# Mutating a minibinder against 7,8-dihydroneopterin aldolase

The target was 7,8-dihydroneopterin aldolase from Alphaproteobacteria.

Target sequence: MAHGRCARRRRMNIRQSTIFVRGLRVDASIGVYPHEHESTQPIFINVRLDLGDTPPPVDDRLGETIDYEAVANQAKLLAKQGHVQLVETLAERLANWCLEDPRVKAVTVRIEKPNALAAADAAGVEITRVCDGKETR

Starting binder: MNLKDLELIAEITIIDDDGEEKVYYVRKYKGEDSQLFVFREDGELVQVFMSIEALKNLRNRESFQLVVNGEVKEVKREQIKSIIIR

A model of the two together, with the target as the first chain:
Amino acid sequence: MAHGRCARRRRMNIRQSTIFVRGLRVDASIGVYPHEHESTQPIFINVRLDLGDTPPPVDDRLGETIDYEAVANQAKLLAKQGHVQLVETLAERLANWCLEDPRVKAVTVRIEKPNALAAADAAGVEITRVCDGKETR
Amino acid sequence: MNLKDLELIAEITIIDDDGEEKVYYVRKYKGEDSQLFVFREDGELVQVFMSIEALKNLRNRESFQLVVNGEVKEVKREQIKSIIIR
């Protein structure tokens, strides 16, 4: 019976593992209009990291996964750089950083400006980048 | 950030665009490999890595980013002189 249970556990495949940070609020100097250069505004950063078929943790240790706190810290570091004209620029920089870790097979970054349009809850950008596989060789 | 709580685990030496060596210090909390903090000599945080493997594979990327004095700098892999892991 122990081997049968081991076989069933092997078939418990988590090949579509993801890590995410949703709704990370940062006050950023961002935007193209003159008033946006004079003060910061809130933005919300959302990150999803697709890890593919990364094995499940076996020792209940943080090092066996991506620490979403690291993602939040880097996002804040990039967002508090000097003035950035386009939310697309920040999103691309964060996505590039995420893809530097070989465990990240794809990344989706969405950045929302809640104050951009009076009649909308937010406007912003969402990008998805995929590791092209050349680095695995 | 209190540097006394962070142990030095690596040094990254870059040749900048002016041809000068710049050294960056990689630190982490003892017993925790999930975040590696990269500092300039003066203590400015310039990058976070998500693992020791991300650091070891840095040369496998065309470039990586540092945030220095509020500016994002692209460092090409050819500019990496050394990565010394302690």

All structures and effects on binding here are a prediction model's best guesses, not measurements.

## 1. S to R at position 34

The first variant changed S to R at binder position 34 and was expected to leave affinity about the same. This loop serine had hydrogen-bonded to target D67. Arginine formed salt bridges with target D67 and E69, but binder M50 lost a backbone hydrogen bond to target R103, perhaps offsetting the gain. The starting binder remained the working design.

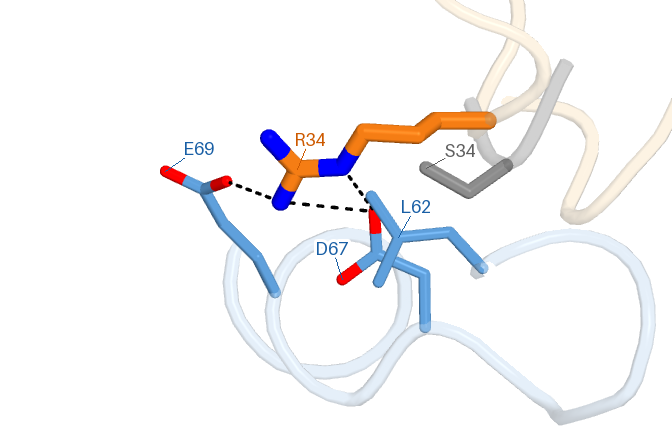
S to R at position 34, with the old side chain gray, the new one orange and target L62, D67 and E69 blue. In every panel, a dashed line is a polar contact in that particular model; the text counts only contacts that most of the models share.

## 2. V to I at position 48, V to N at position 72

These two strand mutations made little difference to predicted affinity and were dropped. Binder I48 packed against target N73 and Q74 instead of A70 and W97, while its backbone kept hydrogen bonds to target Q74 and W97. Binder N72 lay against target R93, as valine had.

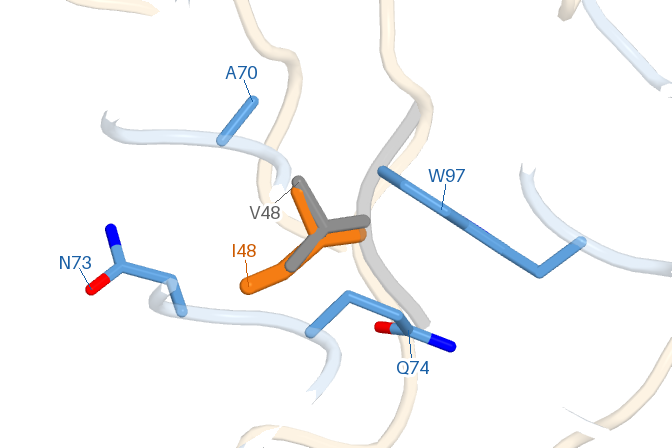
V to I at position 48, with target A70, N73, Q74 and W97.

## 3. L to M at position 45, V to A at position 46

This pair was expected to reduce affinity sharply. The original residues, where a binder loop entered the fourth strand, had only grazed target L77, yet the variant had no reliable binding pose. Such light contacts did not explain the loss.

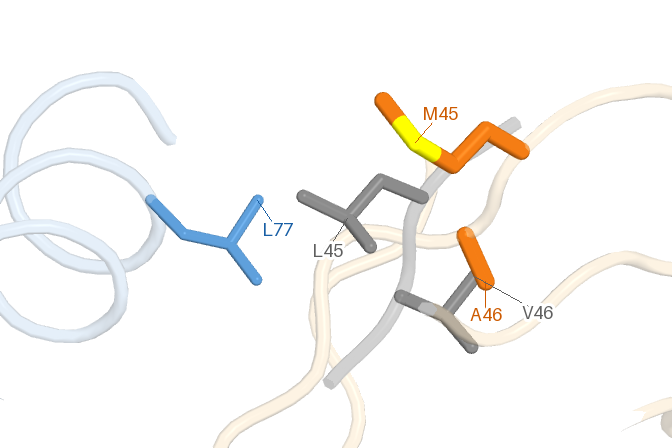
L to M at position 45 and V to A at position 46, overlaid on the earlier pose beside target L77.

## 4. F to L at position 49, E to A at position 53

Together, these mutations were expected to enhance affinity, and the variant became the working design. Binder position 49, in the fourth strand, stayed at the fringe of the interface. In the binder's helix, E53 had made no lasting contact, whereas A53 rested against target P102. A methyl group plausibly suited the proline ring better than a carboxylate, though neither mutation was tested alone. Binder Q47 also switched its hydrogen bonding from target Q74 and W97 to E100.

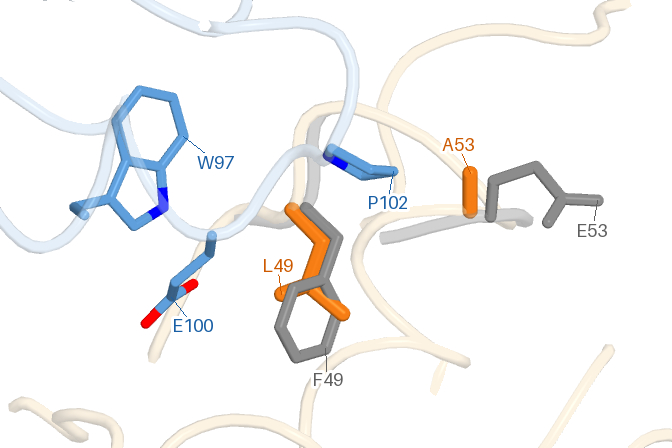
F to L at position 49 and E to A at position 53, with target W97, E100 and P102.

## 5. V to W at position 48

Predicted affinity fell with tryptophan, so valine stayed. Binder V48 had touched target A70, N73, Q74 and W97. Tryptophan retained packing only with target N73 and lost the backbone bond to Q74, while binder Q35 lost its hydrogen bonds to target E69 and N73. The double ring probably fitted poorly against this target helix.

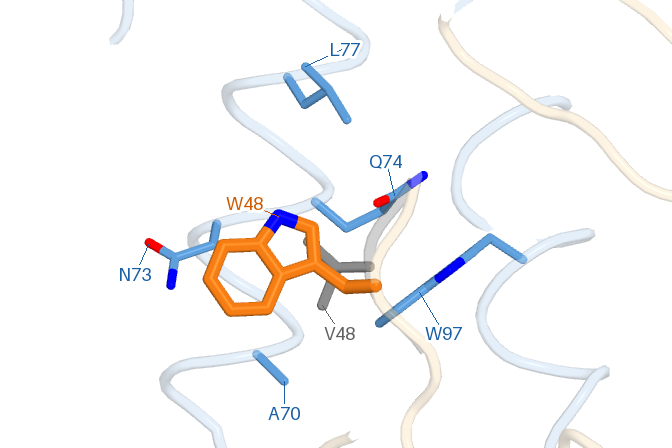
V to W at position 48, with target A70, N73, Q74, L77 and W97.

## 6. S to A at position 34, R to A at position 61

The two loop alanines were expected to roughly preserve affinity and were not adopted. Binder A34 still touched target L62, but A61 gave up arginine's contacts with target L99 and E100. The binder shifted, bringing its M1 and Y29 against target E69, which may have compensated.

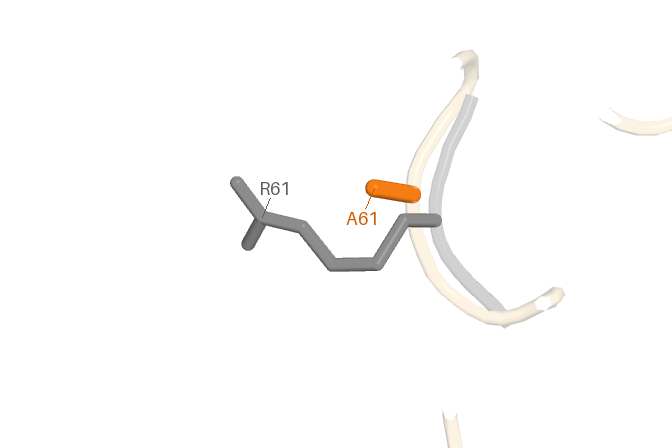
R to A at position 61, with the old binder overlaid on the new pose and no target residue near enough to draw.

## 7. V to L at position 48, M to P at position 50

A large loss of affinity was predicted for this variant, which could not be placed confidently on the target. Binder M50 had reached from a loop to target I66, W97, C98, D101 and V104, a mostly hydrophobic patch. Proline is short and constrains the backbone, making it a likely cause, although leucine's share was unknown.

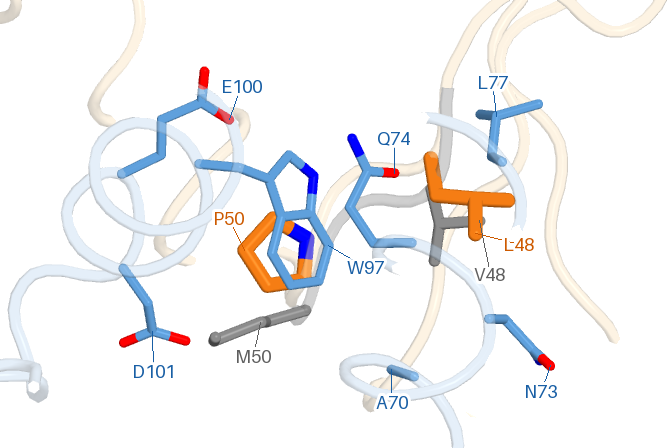
V to L at position 48 and M to P at position 50, with target A70, N73, Q74, L77, W97, E100 and D101.

## 8. Q to M at position 35, M to P at position 50

This combination was also expected to reduce affinity greatly, and no dependable pose emerged. Methionine lacked the amide through which binder Q35 had bonded to target E69 and N73. Still, the proline shared with the previous variant was the simplest explanation for both losses.

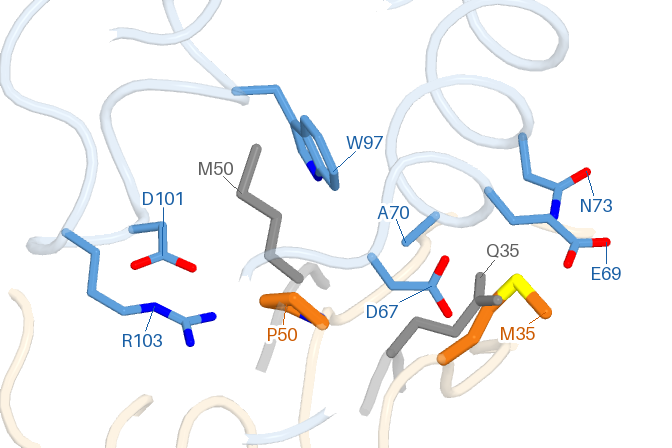
M to P at position 50 and Q to M at position 35, with target D67, E69, A70, N73, W97, D101 and R103.

## 9. M to Y at position 50

Tyrosine was expected to reduce affinity, and methionine was retained. Binder Y50 still met target I66, W97 and D101 but no longer C98 or V104, and neighboring binder S51 lost its hydrogen bond to target D101. A flexible nonpolar chain apparently fitted this patch better than a rigid ring.

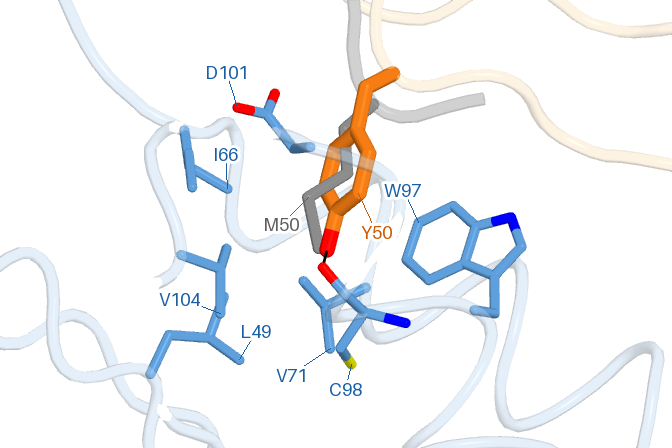
M to Y at position 50, with target L49, I66, V71, W97, C98, D101 and V104.

## 10. Q to S at position 47, Q to N at position 65

Shortening these two strand residues was expected to enhance affinity greatly, and both mutations entered the working design. Binder position 47 lost its hydrogen bond to target E100, and position 65 its bond to the backbone of target R93, leaving only faint contacts. Elsewhere, binder S34 and R61 gained hydrogen bonds to target D67 and N96 respectively, and binder L58 settled against target E100. The shorter side chains may have let the surrounding surface seat better, but their contributions could not be separated.

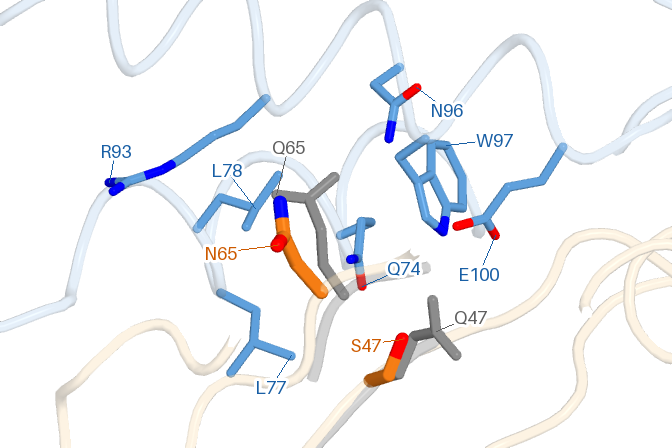
Q to S at position 47 and Q to N at position 65, with target Q74, L77, L78, R93, N96, W97 and E100.

## 11. E to L at position 74

No appreciable change in affinity was expected, and the mutation was left behind. At this site in the binder's sixth strand, neither side chain made consistent contact with the target.

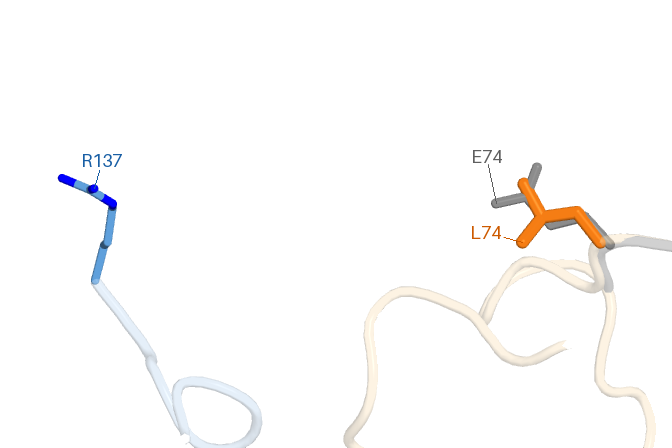
E to L at binder position 74, with target R137.

## 12. S to F at position 47, L to N at position 58

Predicted affinity dropped steeply with this pair. Binder F47 pressed against target Q74 and W97, but N58 lost leucine's contact with target E100, and binder R61 lost contacts with target N96 and L99. Either the bulky ring or the shorter, polar helix residue could have loosened the fit along this target helix.

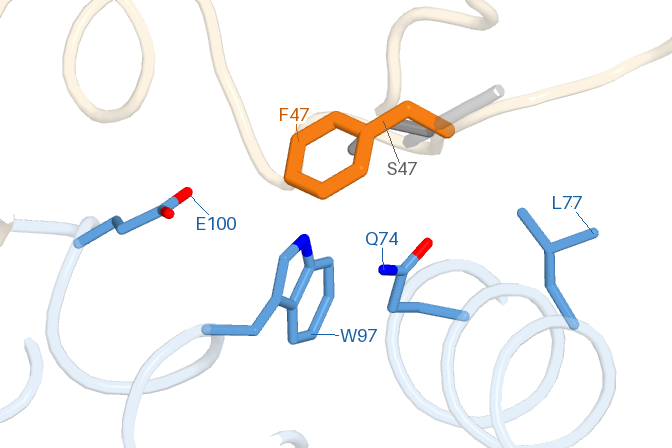
S to F at position 47, with target Q74, L77, W97 and E100.

## 13. Q to L at position 35, S to Q at position 47

These mutations were expected to reduce affinity and were discarded. Binder L35 still touched target A70 but could not hydrogen-bond to target E69 and N73. Binder Q47 leaned on target W97 while undoing half of variant 10. The lost polar bonds, the reversal or both could have been responsible.

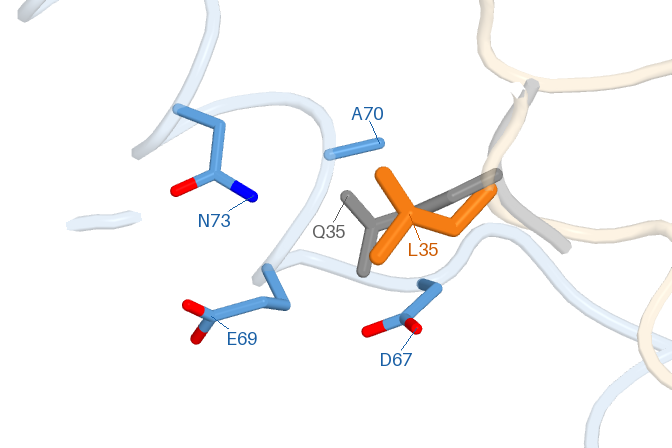
Q to L at position 35, with target D67, E69, A70 and N73.

## 14. V to Y at position 48

Tyrosine here was expected to enhance affinity and joined the working design. Where binder V48 had packed against target A70, Y48 lay along target N73, Q74 and L77, keeping the backbone bonds to target Q74 and W97. Binder D33 gained a backbone bond to target G63, though binder S34 let go of target D67. Unlike tryptophan, the single ring seemed to add packing without disturbing the strand's anchoring.

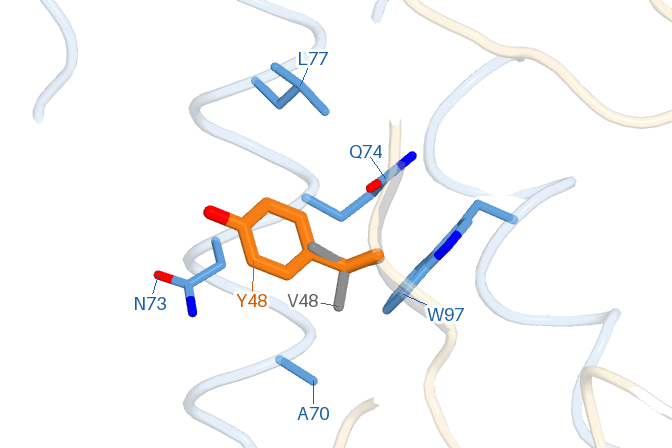
V to Y at position 48, with target A70, N73, Q74, L77 and W97.

## 15. S to R at position 47

Expected affinity held about level with arginine, so serine stayed. Binder R47 formed a salt bridge with target E100, whereas serine had only brushed the target. The cost of desolvating the charges may have cancelled their attraction. The position could evidently accommodate a long side chain.

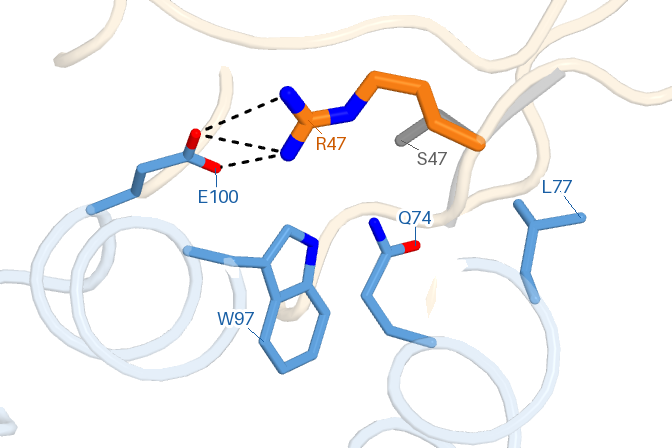
S to R at position 47, with target Q74, L77, W97 and E100.

## 16. Y to P at position 48

Proline was expected to reduce affinity severely, leaving no credible pose. It lacks a backbone amide hydrogen and tends to distort strands, so it probably disrupted the backbone bonds to target Q74 and W97 as well as removing tyrosine's packing.

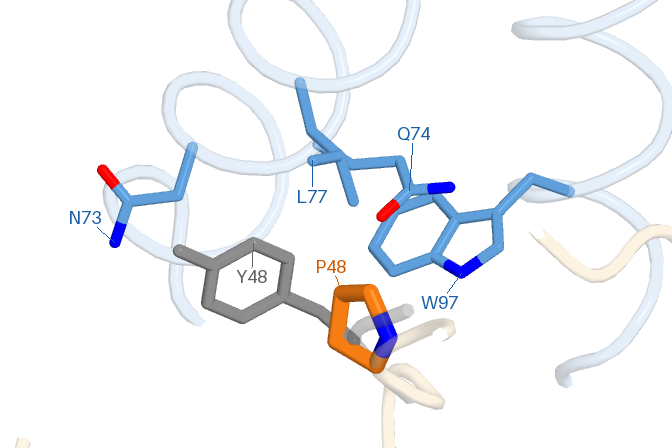
Y to P at position 48, with target N73, Q74, L77 and W97.

## 17. L to Q at position 58

This helix mutation was predicted to be about neutral for affinity and was not kept. Binder Q58 only skimmed target E100, against which leucine had packed. That packing therefore seemed dispensable, pointing tentatively to binder F47 as the problem in variant 12.

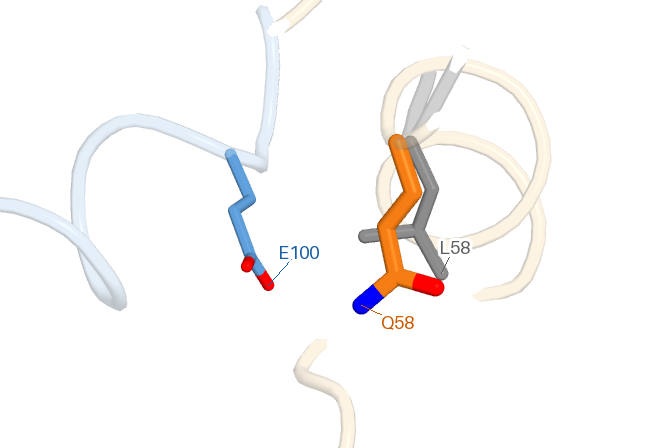
L to Q at position 58, with target E100.

## 18. L to F at position 58, V to M at position 72

Enlarging both residues was expected to reduce affinity. Binder F58 stayed against target E100, and binder M72 added target L78 to its contacts with Q81 and R93. However, binder V67 parted from target L77, and binder D33 and G70 lost their backbone bonds to target G63 and G82. The extra bulk may have pushed these contacts apart.

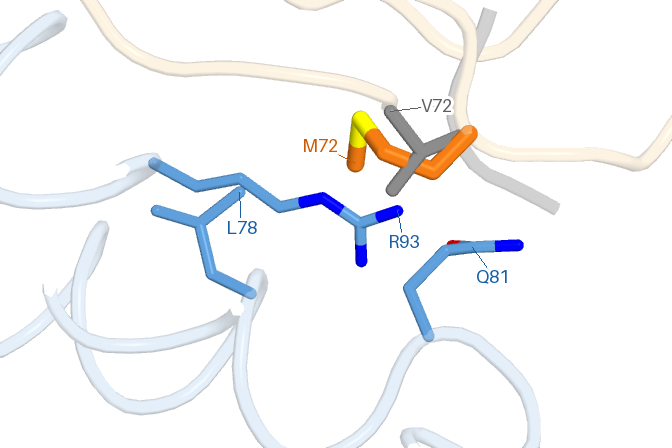
V to M at position 72, with target L78, Q81 and R93.

## The resulting design

Variant 14 was the best overall, with predicted affinity far above that of the starting binder. It carried Q to S at position 47, V to Y at position 48, F to L at position 49, E to A at position 53 and Q to N at position 65.

Final binder: MNLKDLELIAEITIIDDDGEEKVYYVRKYKGEDSQLFVFREDGELVSYLMSIAALKNLRNRESFNLVVNGEVKEVKREQIKSIIIR

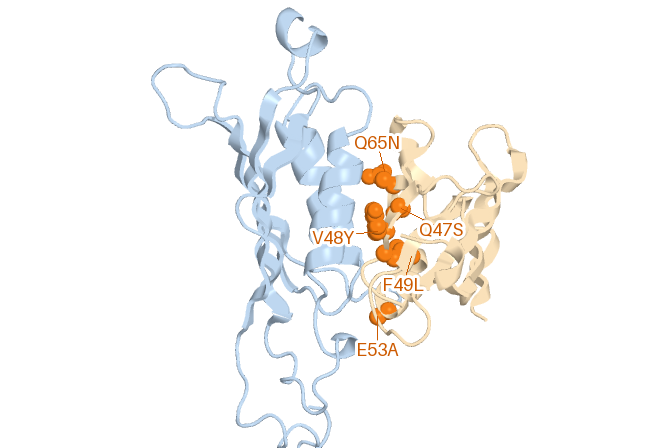
The whole final complex, with the target pale blue, the binder pale orange and the mutated side chains as orange spheres.

## What this target wanted from a binder

The predictions favored an interface built around binder positions 48 and 50. Position 48 did best with tyrosine lying along target N73, Q74 and L77 and its backbone bonded to target Q74 and W97. Position 50 did best with methionine in the hydrophobic patch around target I66, W97 and V104.

Around these, the predictions favored binder S47 with N65 and L49 with A53, each supported as a pair. They also favored keeping polar Q35 near target N73 and a compact residue at binder position 72, though that evidence came from double mutations. Binder positions 34, 58, 61 and 74 tolerated some change.

The changes to avoid were proline at binder position 48 or 50, tryptophan at 48, tyrosine at 50, the M45 and A46 pair, the F58 and M72 pair, and probably phenylalanine at 47. New salt bridges to the target's acidic residues brought no clear gain in predicted affinity, suggesting that fit mattered more than added charge.